Substitutions in a minibinder against a Magnetospirillum thioredoxin-family protein

The target is a Magnetospirillum protein of the thiol-disulfide isomerase and thioredoxin family.

Target sequence: MKAILTVLVLLWATVSAQAGDIRPFGRGDWARLSAAQAGRPAVVHFWSLTCAPCLAELPAWAAFARRHPGIELILVATDPVAQAHKLAVTLARAGLGGAQSWAFDGSLADRLRFEIDPDWMGELPHTARLDAAGRAAFRTGSLAEDGISEWIVSGGGGADVHRAHH

Starting binder sequence: GLSPENRRKIDQVLFGYNKKRPGNVAESIKELIEAMKRGELSLEQKKDFARWLKAYIRNRVKKGILKEEDVKEMERQLDEILRRR

Co-folded model of the target and the binder:
């Protein structure tokens, strides 16, 4: 009886801690996330459940993450975090269930996008490359044409990029 | 802040979220200002939104999306909010 209760409590505690939860992304989180990645390369990829090119690209992002374990891949859905279950299922099916993931927290989406990149008009997919200094370079549109690894690893040698003001 | 329905409506107009082109940005900003005035926001929350919206308006004027002549009244209303104590 005690051993069964102990196992159930440990399993329940593990489930309660749930690795890979979709975190709410709100005001100020872009600055905190960017600062937290300083000193290590990172990629922040913005996507949505209603963005067909985003959904088509997700498996390629999973392959990128496997090939480049030294680069942190962070996924930010522009869908509300209230859809976290559907978001998590979608990412898991694409092989991204273990990736750090966020969704917009219900703040005015235009305000969140403006904090991330004032030059971003809301088009998806949208991707940020964070360098070791925490500076972001952005690209709008699918990277499949140019290869995800080529843009991220080479430092943007074949694509239009711009820096966010912040 | 704003109710979820008002947020979605304004986002859809500002970004054309479910459409192929942006909505009328100036009208969306006017609706946001009116929603902010009618909402249950505290004065501190209203000032916080007003500061952001001023920065947003100036950015959209600089990009040619809004005209200076079209935003004067918007900025006057936002400045009025910011002066309240």
């Amino acid at each position: 009886m005690k051993a069964i209760l102990t196992v159930l409590v440990l399993l329940w505690a593990t489930v309660s801690a749930q690795a890979g939860d979709i975190r709410p992304f709100g005001r100020g989180d872009w600055a905190r996330l960017s600062a937290a990645q300083a000193g290590r390369p990172a990629v922040v990829h913005f996507w949505s459940l209603t963005c067909a090119p985003c959904l088509a690209e997700l498996p390629a992002w999973a392959a990128f993450a496997r090939r480049h374990p030294g680069i942190e891949l962070i996924l930010v859905a522009t869908d509300p975090v209230a859809q976290a279950h559907k978001l998590a299922v979608t990412l898991a099916r694409a092989g991204l269930g273990g990736a750090q993931s966020w969704a917009f927290d219900g703040s005015l989406a235009d305000r969140l996008r403006f904090e991330i990149d004032p030059d971003w008009m809301g088009e998806l997919p949208h991707t940020a490359r964070l360098d070791a200094a925490g500076r972001a370079a952005f690209r709008t549109g699918s990277l499949a044409e140019d290869g995800i690894s080529e843009w991220i690893v080479s430092g943007g040698g074949g694509a239009d990029v711009h820096r966010a003001h912040h | 802040g704003l109710s979820p329905e008002n947020r979605r409506k304004i986002d859809q107009v500002l970004f054309g979220y479910n459409k192929k082109r942006p909505g009328n940005v100036a009208e969306s900003i006017k609706e946001l200002i009116e929603a902010m005035k009618r909402g249950e926001l505290s004065l501190e929350q209203k000032k916080d939104f007003a500061r952001w919206l001023k920065a947003y308006i100036r950015n959209r004027v600089k990009k040619g999306i809004l005209k200076e002549e079209d935003v004067k009244e918007m900025e006057r209303q936002l400045d009025e909010i910011l002066r309240r104590r």

Every structure and binding outcome described here is predicted by computation, and none has been measured.

What does N59M, in the binder's third helix, do to the interface?

Result: The modelled interface deteriorates. Binder N59 rests against target F114, whereas methionine lies against target P118. Two hydrogen bonds also disappear, from the backbone of binder D48 to target R111 and from binder R60 to the backbone of P118. The longer side chain may disturb the seating of the helix, and the starting design remains the parent sequence.

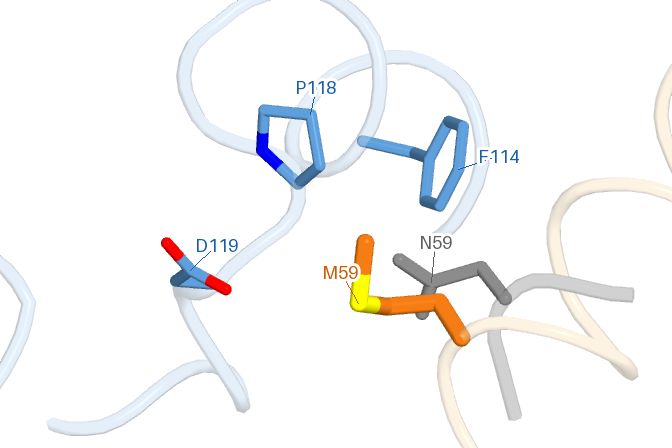
Binder substitution N59M near target F114, P118 and D119, with the old side chain in gray, the new one in orange and target residues in blue. The close-ups each come from a single predicted structure, whose polar contacts are dashed; the description keeps to bonds found in a majority of the models.

How does the binder respond to D11W in its first helix?

Result: This mutant is a far poorer predicted binder. Binder D11 touches target A109 and hydrogen bonds to the backbone of target A109 and D110. With tryptophan, the binder cannot be placed reliably. A small carboxylate is well suited to accepting backbone hydrogen bonds, a job that a bulky indole presumably cannot take over.

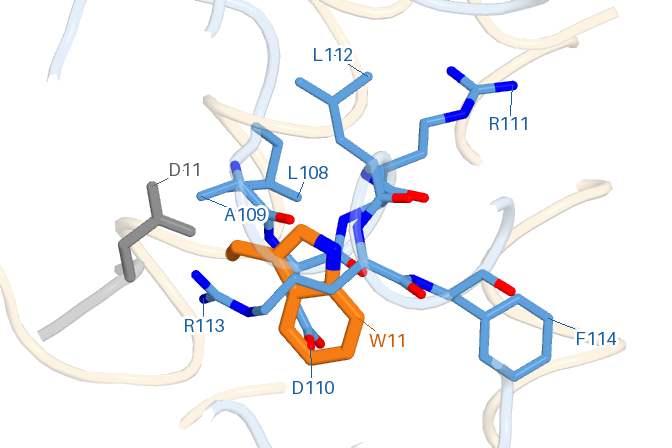
D11W laid onto the parent's pose, beside target residues L108 through F114.

What about D11Q, which puts a polar amide at the same position?

Result: The mutant is predicted to bind more weakly. Glutamine gives up the backbone hydrogen bonds and only grazes target D105 and G106. The binder moves, bringing its Y17 against target L108 and its R21 into a salt bridge with target D110, but also near the like charge of target R113. Polarity alone does not seem to replace aspartate.

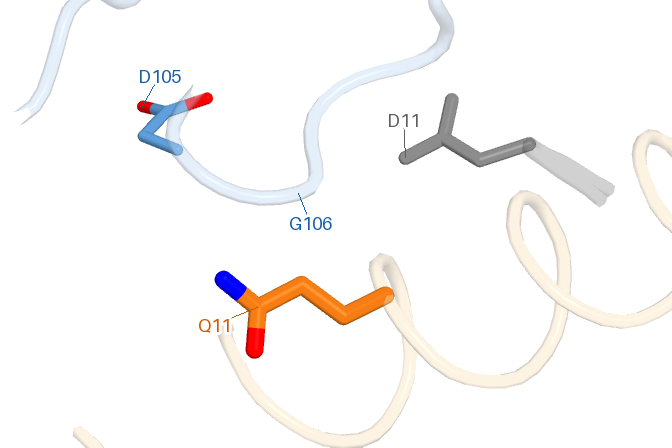
D11Q near target D105 and G106, with the parent laid onto the mutant's pose.

How does a nonpolar ring fare there, in D11F?

Result: The substitution is predicted to be severely damaging. No dependable bound arrangement emerges. Phenylalanine's side chain cannot reproduce the hydrogen bonds to target A109 and D110, so it probably shares tryptophan's difficulty.

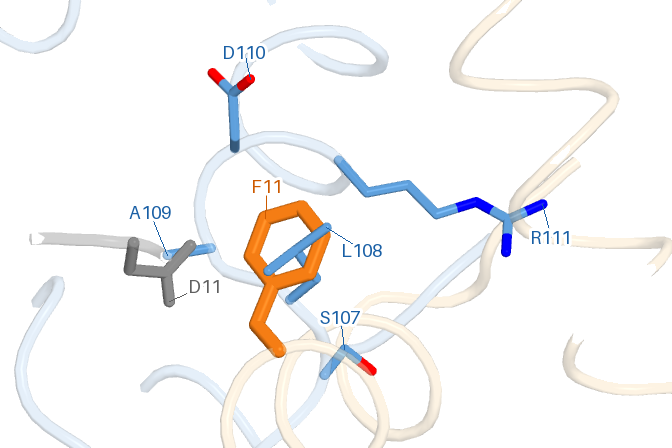
D11F laid onto the parent's pose, beside target residues S107 through R111.

What happens when D11R reverses the charge?

Result: The modelled interface deteriorates sharply, and the binder's position becomes uncertain. Although target D110 is acidic, binder D11 bonds to its backbone. Arginine is a long hydrogen bond donor, and is probably mismatched to a spot occupied by a short acceptor.

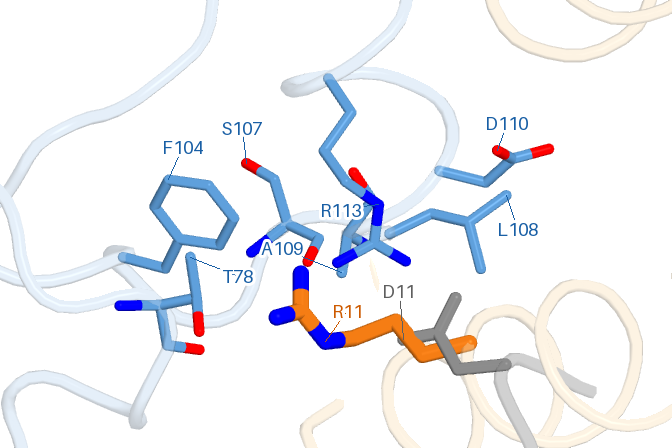
D11R laid onto the parent's pose, with target residues including L108, A109, D110 and R113.

Does R7N, one turn earlier in the binder's first helix, make a difference?

Result: It is predicted to be tolerated, with binding about unchanged. Binder R7 only brushes target G106, S107 and L108, while asparagine contacts target R27 and hydrogen bonds to target R111. Binder R8 gains contact with target D105, and binder D11 with S107 and L108, but the backbone of binder D48 loses its bond to R111. Gains and loss may cancel, and the substitution is not kept.

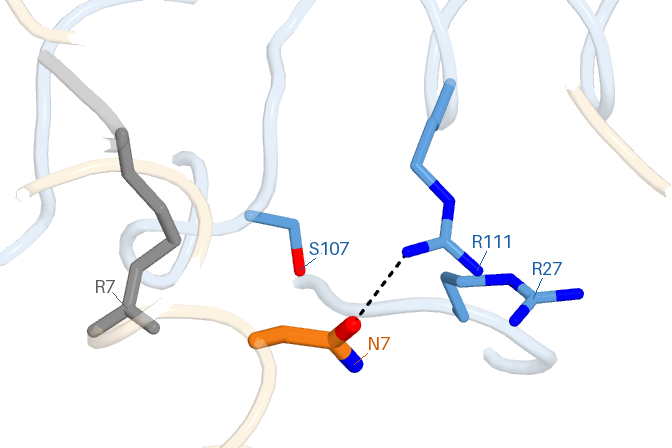
R7N near target R27, S107 and R111, with the parent laid onto the mutant's pose.

What follows from A55G, which removes a methyl group from the binder's third helix?

Result: The mutant is predicted to bind much more weakly. Binder A55 makes only glancing contact with target F114, yet with glycine no reliable complex is found. So light a contact hardly explains the loss. Glycine's flexibility may destabilize the helix that carries much of the interface.

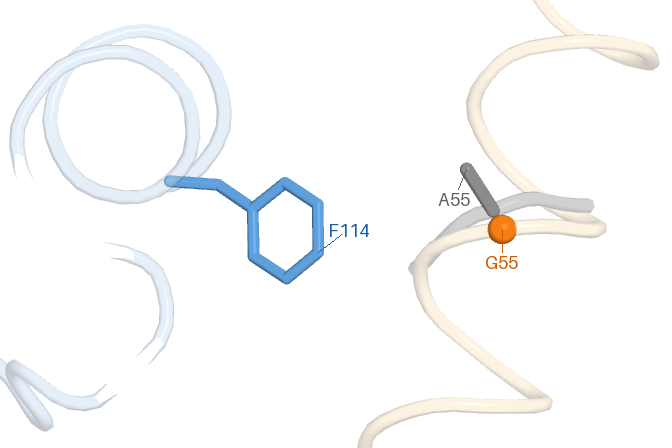
Binder substitution A55G beside target F114.

And what of L32A, in the binder's second helix?

Result: This is a poorer predicted binder. Binder L32 just reaches target L108, and the alanine mutant has no well-defined placement. Leucine may matter mainly for packing the binder's own helices together.

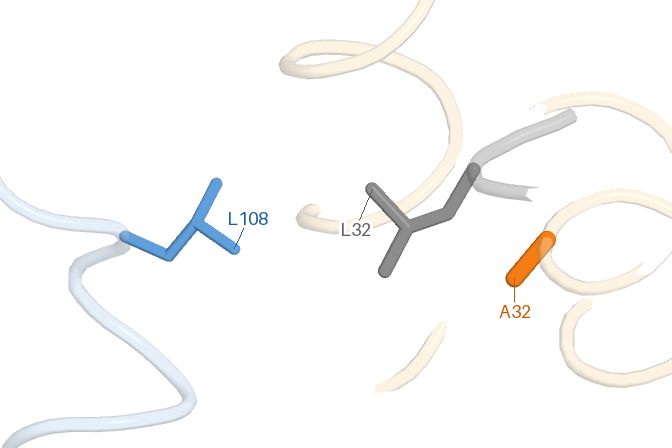
Binder substitution L32A beside target L108.

How does W52L, in the binder's third helix, turn out?

Result: Predicted binding is far weaker. Binder W52 lies against target R111, and with leucine the docking becomes uncertain. A flat aromatic face pairs well with arginine, and branched leucine, though hydrophobic, may be unable to supply that surface.

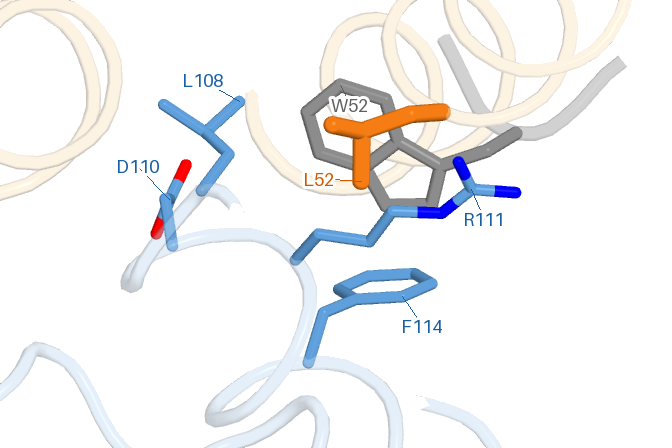
W52L laid onto the parent's pose, among target L108, D110, R111 and F114.

What if the substitution is W52F instead?

Result: The modelled interface improves. Phenylalanine keeps the contact with target R111 and adds one with target F114. Taken with the leucine mutant, this suggests that the site favors an aromatic ring and fits the smaller one better. W52F enters the parent sequence.

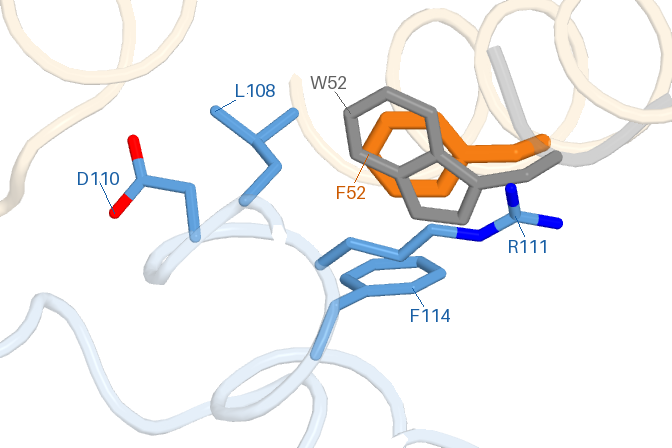
Binder substitution W52F among target L108, D110, R111 and F114.

On this new parent, what is the effect of D11K in the first helix?

Result: It is predicted to be highly damaging. Binder D11 now rests against target L108, whereas lysine only skims target D105 and G106 as the binder shifts. This parent no longer shows D11's original backbone hydrogen bonds, so they cannot be the whole explanation. Every replacement tried is larger and lacks the negative charge, and either property could matter.

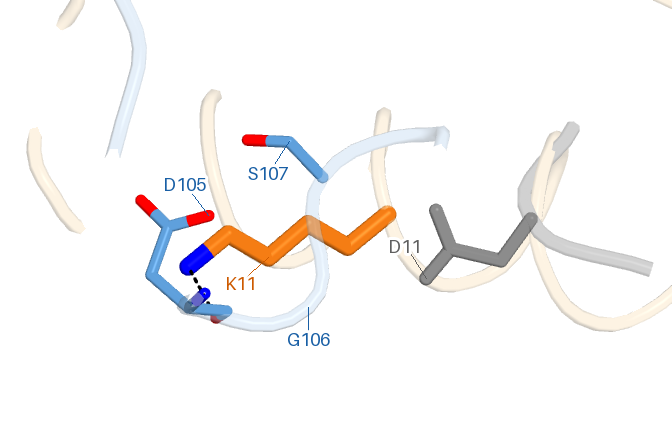
D11K near target D105, G106 and S107, with the parent laid onto the mutant's pose.

What comes of N24L, in the loop after the binder's first helix?

Result: The mutant is predicted to bind more tightly. Binder N24 has no consistent contact with the target, but leucine settles against target D110. The binder repositions, and its F52 also reaches target L108. Leucine cannot pair with the charge of D110, so the benefit probably comes from added packing and the new seating. N24L joins W52F in the parent sequence.

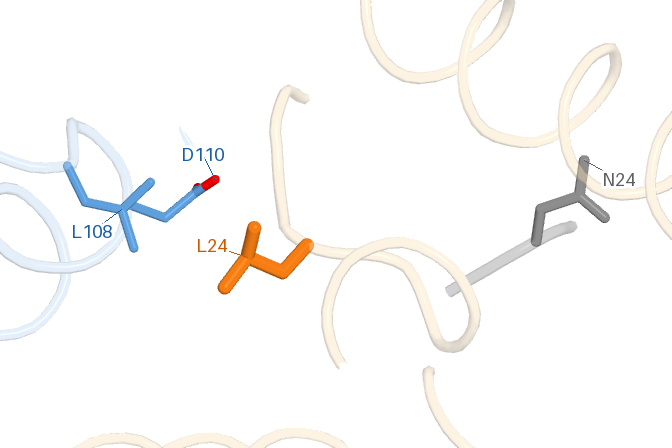
N24L near target L108 and D110, with the parent laid onto the mutant's pose.

What does Y56F do by taking a hydroxyl off the binder's third helix?

Result: The modelled interface deteriorates greatly. Either ring contacts target F114, but the binder shifts, parting its L24 from target D110 and its F52 from target L108. The hydroxyl hydrogen bonds to D110 in the starting design but not in this parent, so a broken bond is not an established cause. It may help maintain the seating indirectly, and tyrosine stays.

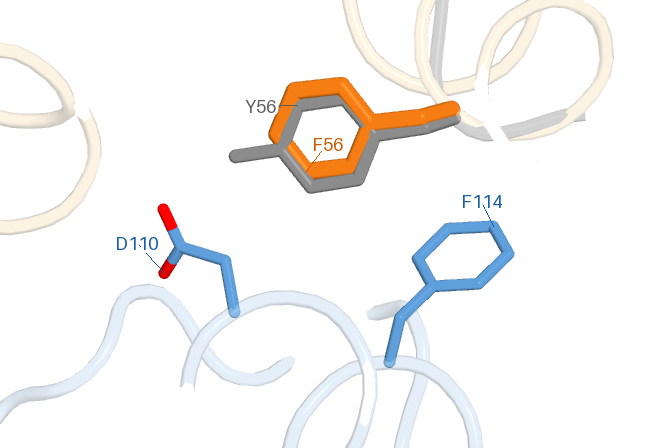
Binder substitution Y56F beside target D110 and F114.

How does the charge reversal R21E, in the binder's first loop, play out?

Result: It gives a poorer predicted binder. Binder R21 lightly brushes target M121, and glutamate finds no lasting partner. In the shifted complex, binder D11 regains its contact with target A109 and its bonds to the backbone of target A109 and D110. However, binder L24 leaves D110 and binder F52 leaves target L108. Those losses, also seen with Y56F, appear to outweigh the restored bonds, and the parent is unchanged.

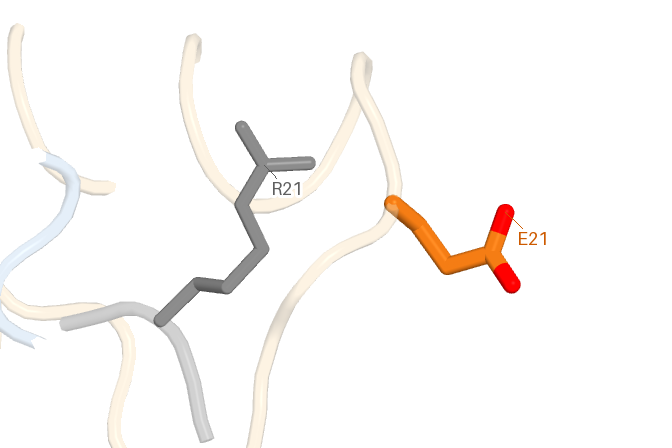
R21E with the parent laid onto the mutant's pose and no target residue near enough to draw.

What is the effect of K19F, near the end of the binder's first helix?

Result: The substitution is predicted to be advantageous. Neither lysine nor phenylalanine keeps in contact with the target, so direct contacts do not explain the gain. The binder shifts, and the backbone of its G23 forms a hydrogen bond to target D110. Phenylalanine may act by shaping the neighboring loop, and it is carried forward.

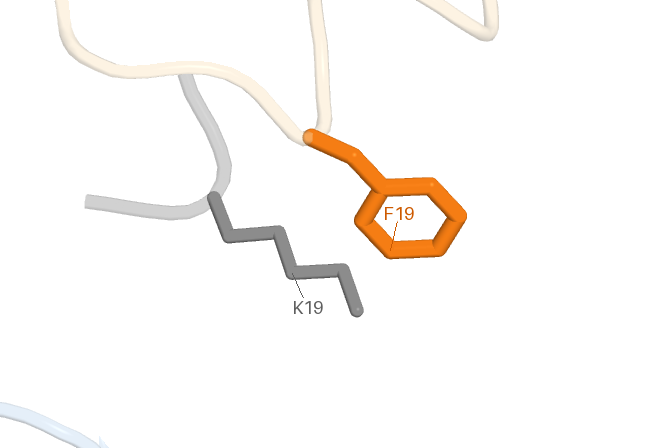
K19F with the parent laid onto the mutant's pose and no target residue within drawing range.

The best design overall combines K19F, N24L and W52F. It is a far better predicted binder than the starting design, and its interface is modelled with confidence.

Final binder sequence: GLSPENRRKIDQVLFGYNFKRPGLVAESIKELIEAMKRGELSLEQKKDFARFLKAYIRNRVKKGILKEEDVKEMERQLDEILRRR

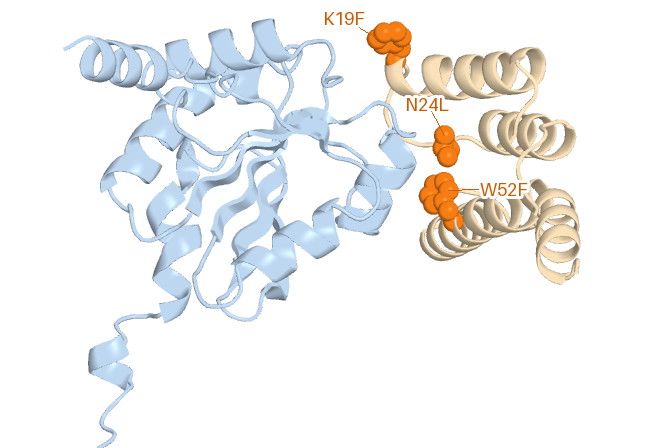
The whole final complex, with the target in pale blue, the binder in pale orange and the side chains from K19F, N24L and W52F as orange spheres.

The predictions favor a binder whose third helix covers target F114, using F52, A55, Y56 and N59. Binder position 52 does best with phenylalanine, which also touches target L108 and R111, while binder F49 adds to the cover on L108. Complementary charges flank this patch: binder D48 pairs with target R27 and R111, and binder K63 with target D119. Binder R60 bonds to the backbone of target P118 and joins binder K63 and I65 around target M121. These flanking contacts appear in the model but are untested by substitution.

The predictions also favor a first loop held close to the target. Binder L24 supplies a nonpolar side chain against target D110, binder G23 bonds to it through its backbone, and binder P22 meets target R113 and G122. Just before the loop, the amide of binder N18 bonds to the backbone of target G106, S107 and A109, and phenylalanine at binder position 19 appears to help indirectly.

In the binder, the predictions argue against leucine at 52, glycine at 55, removing the hydroxyl at 56, methionine at 59, glutamate at 21 and trimming L32 to alanine. They also favor aspartate at 11 over every larger residue tried, even though it is not among the final design's main contacts.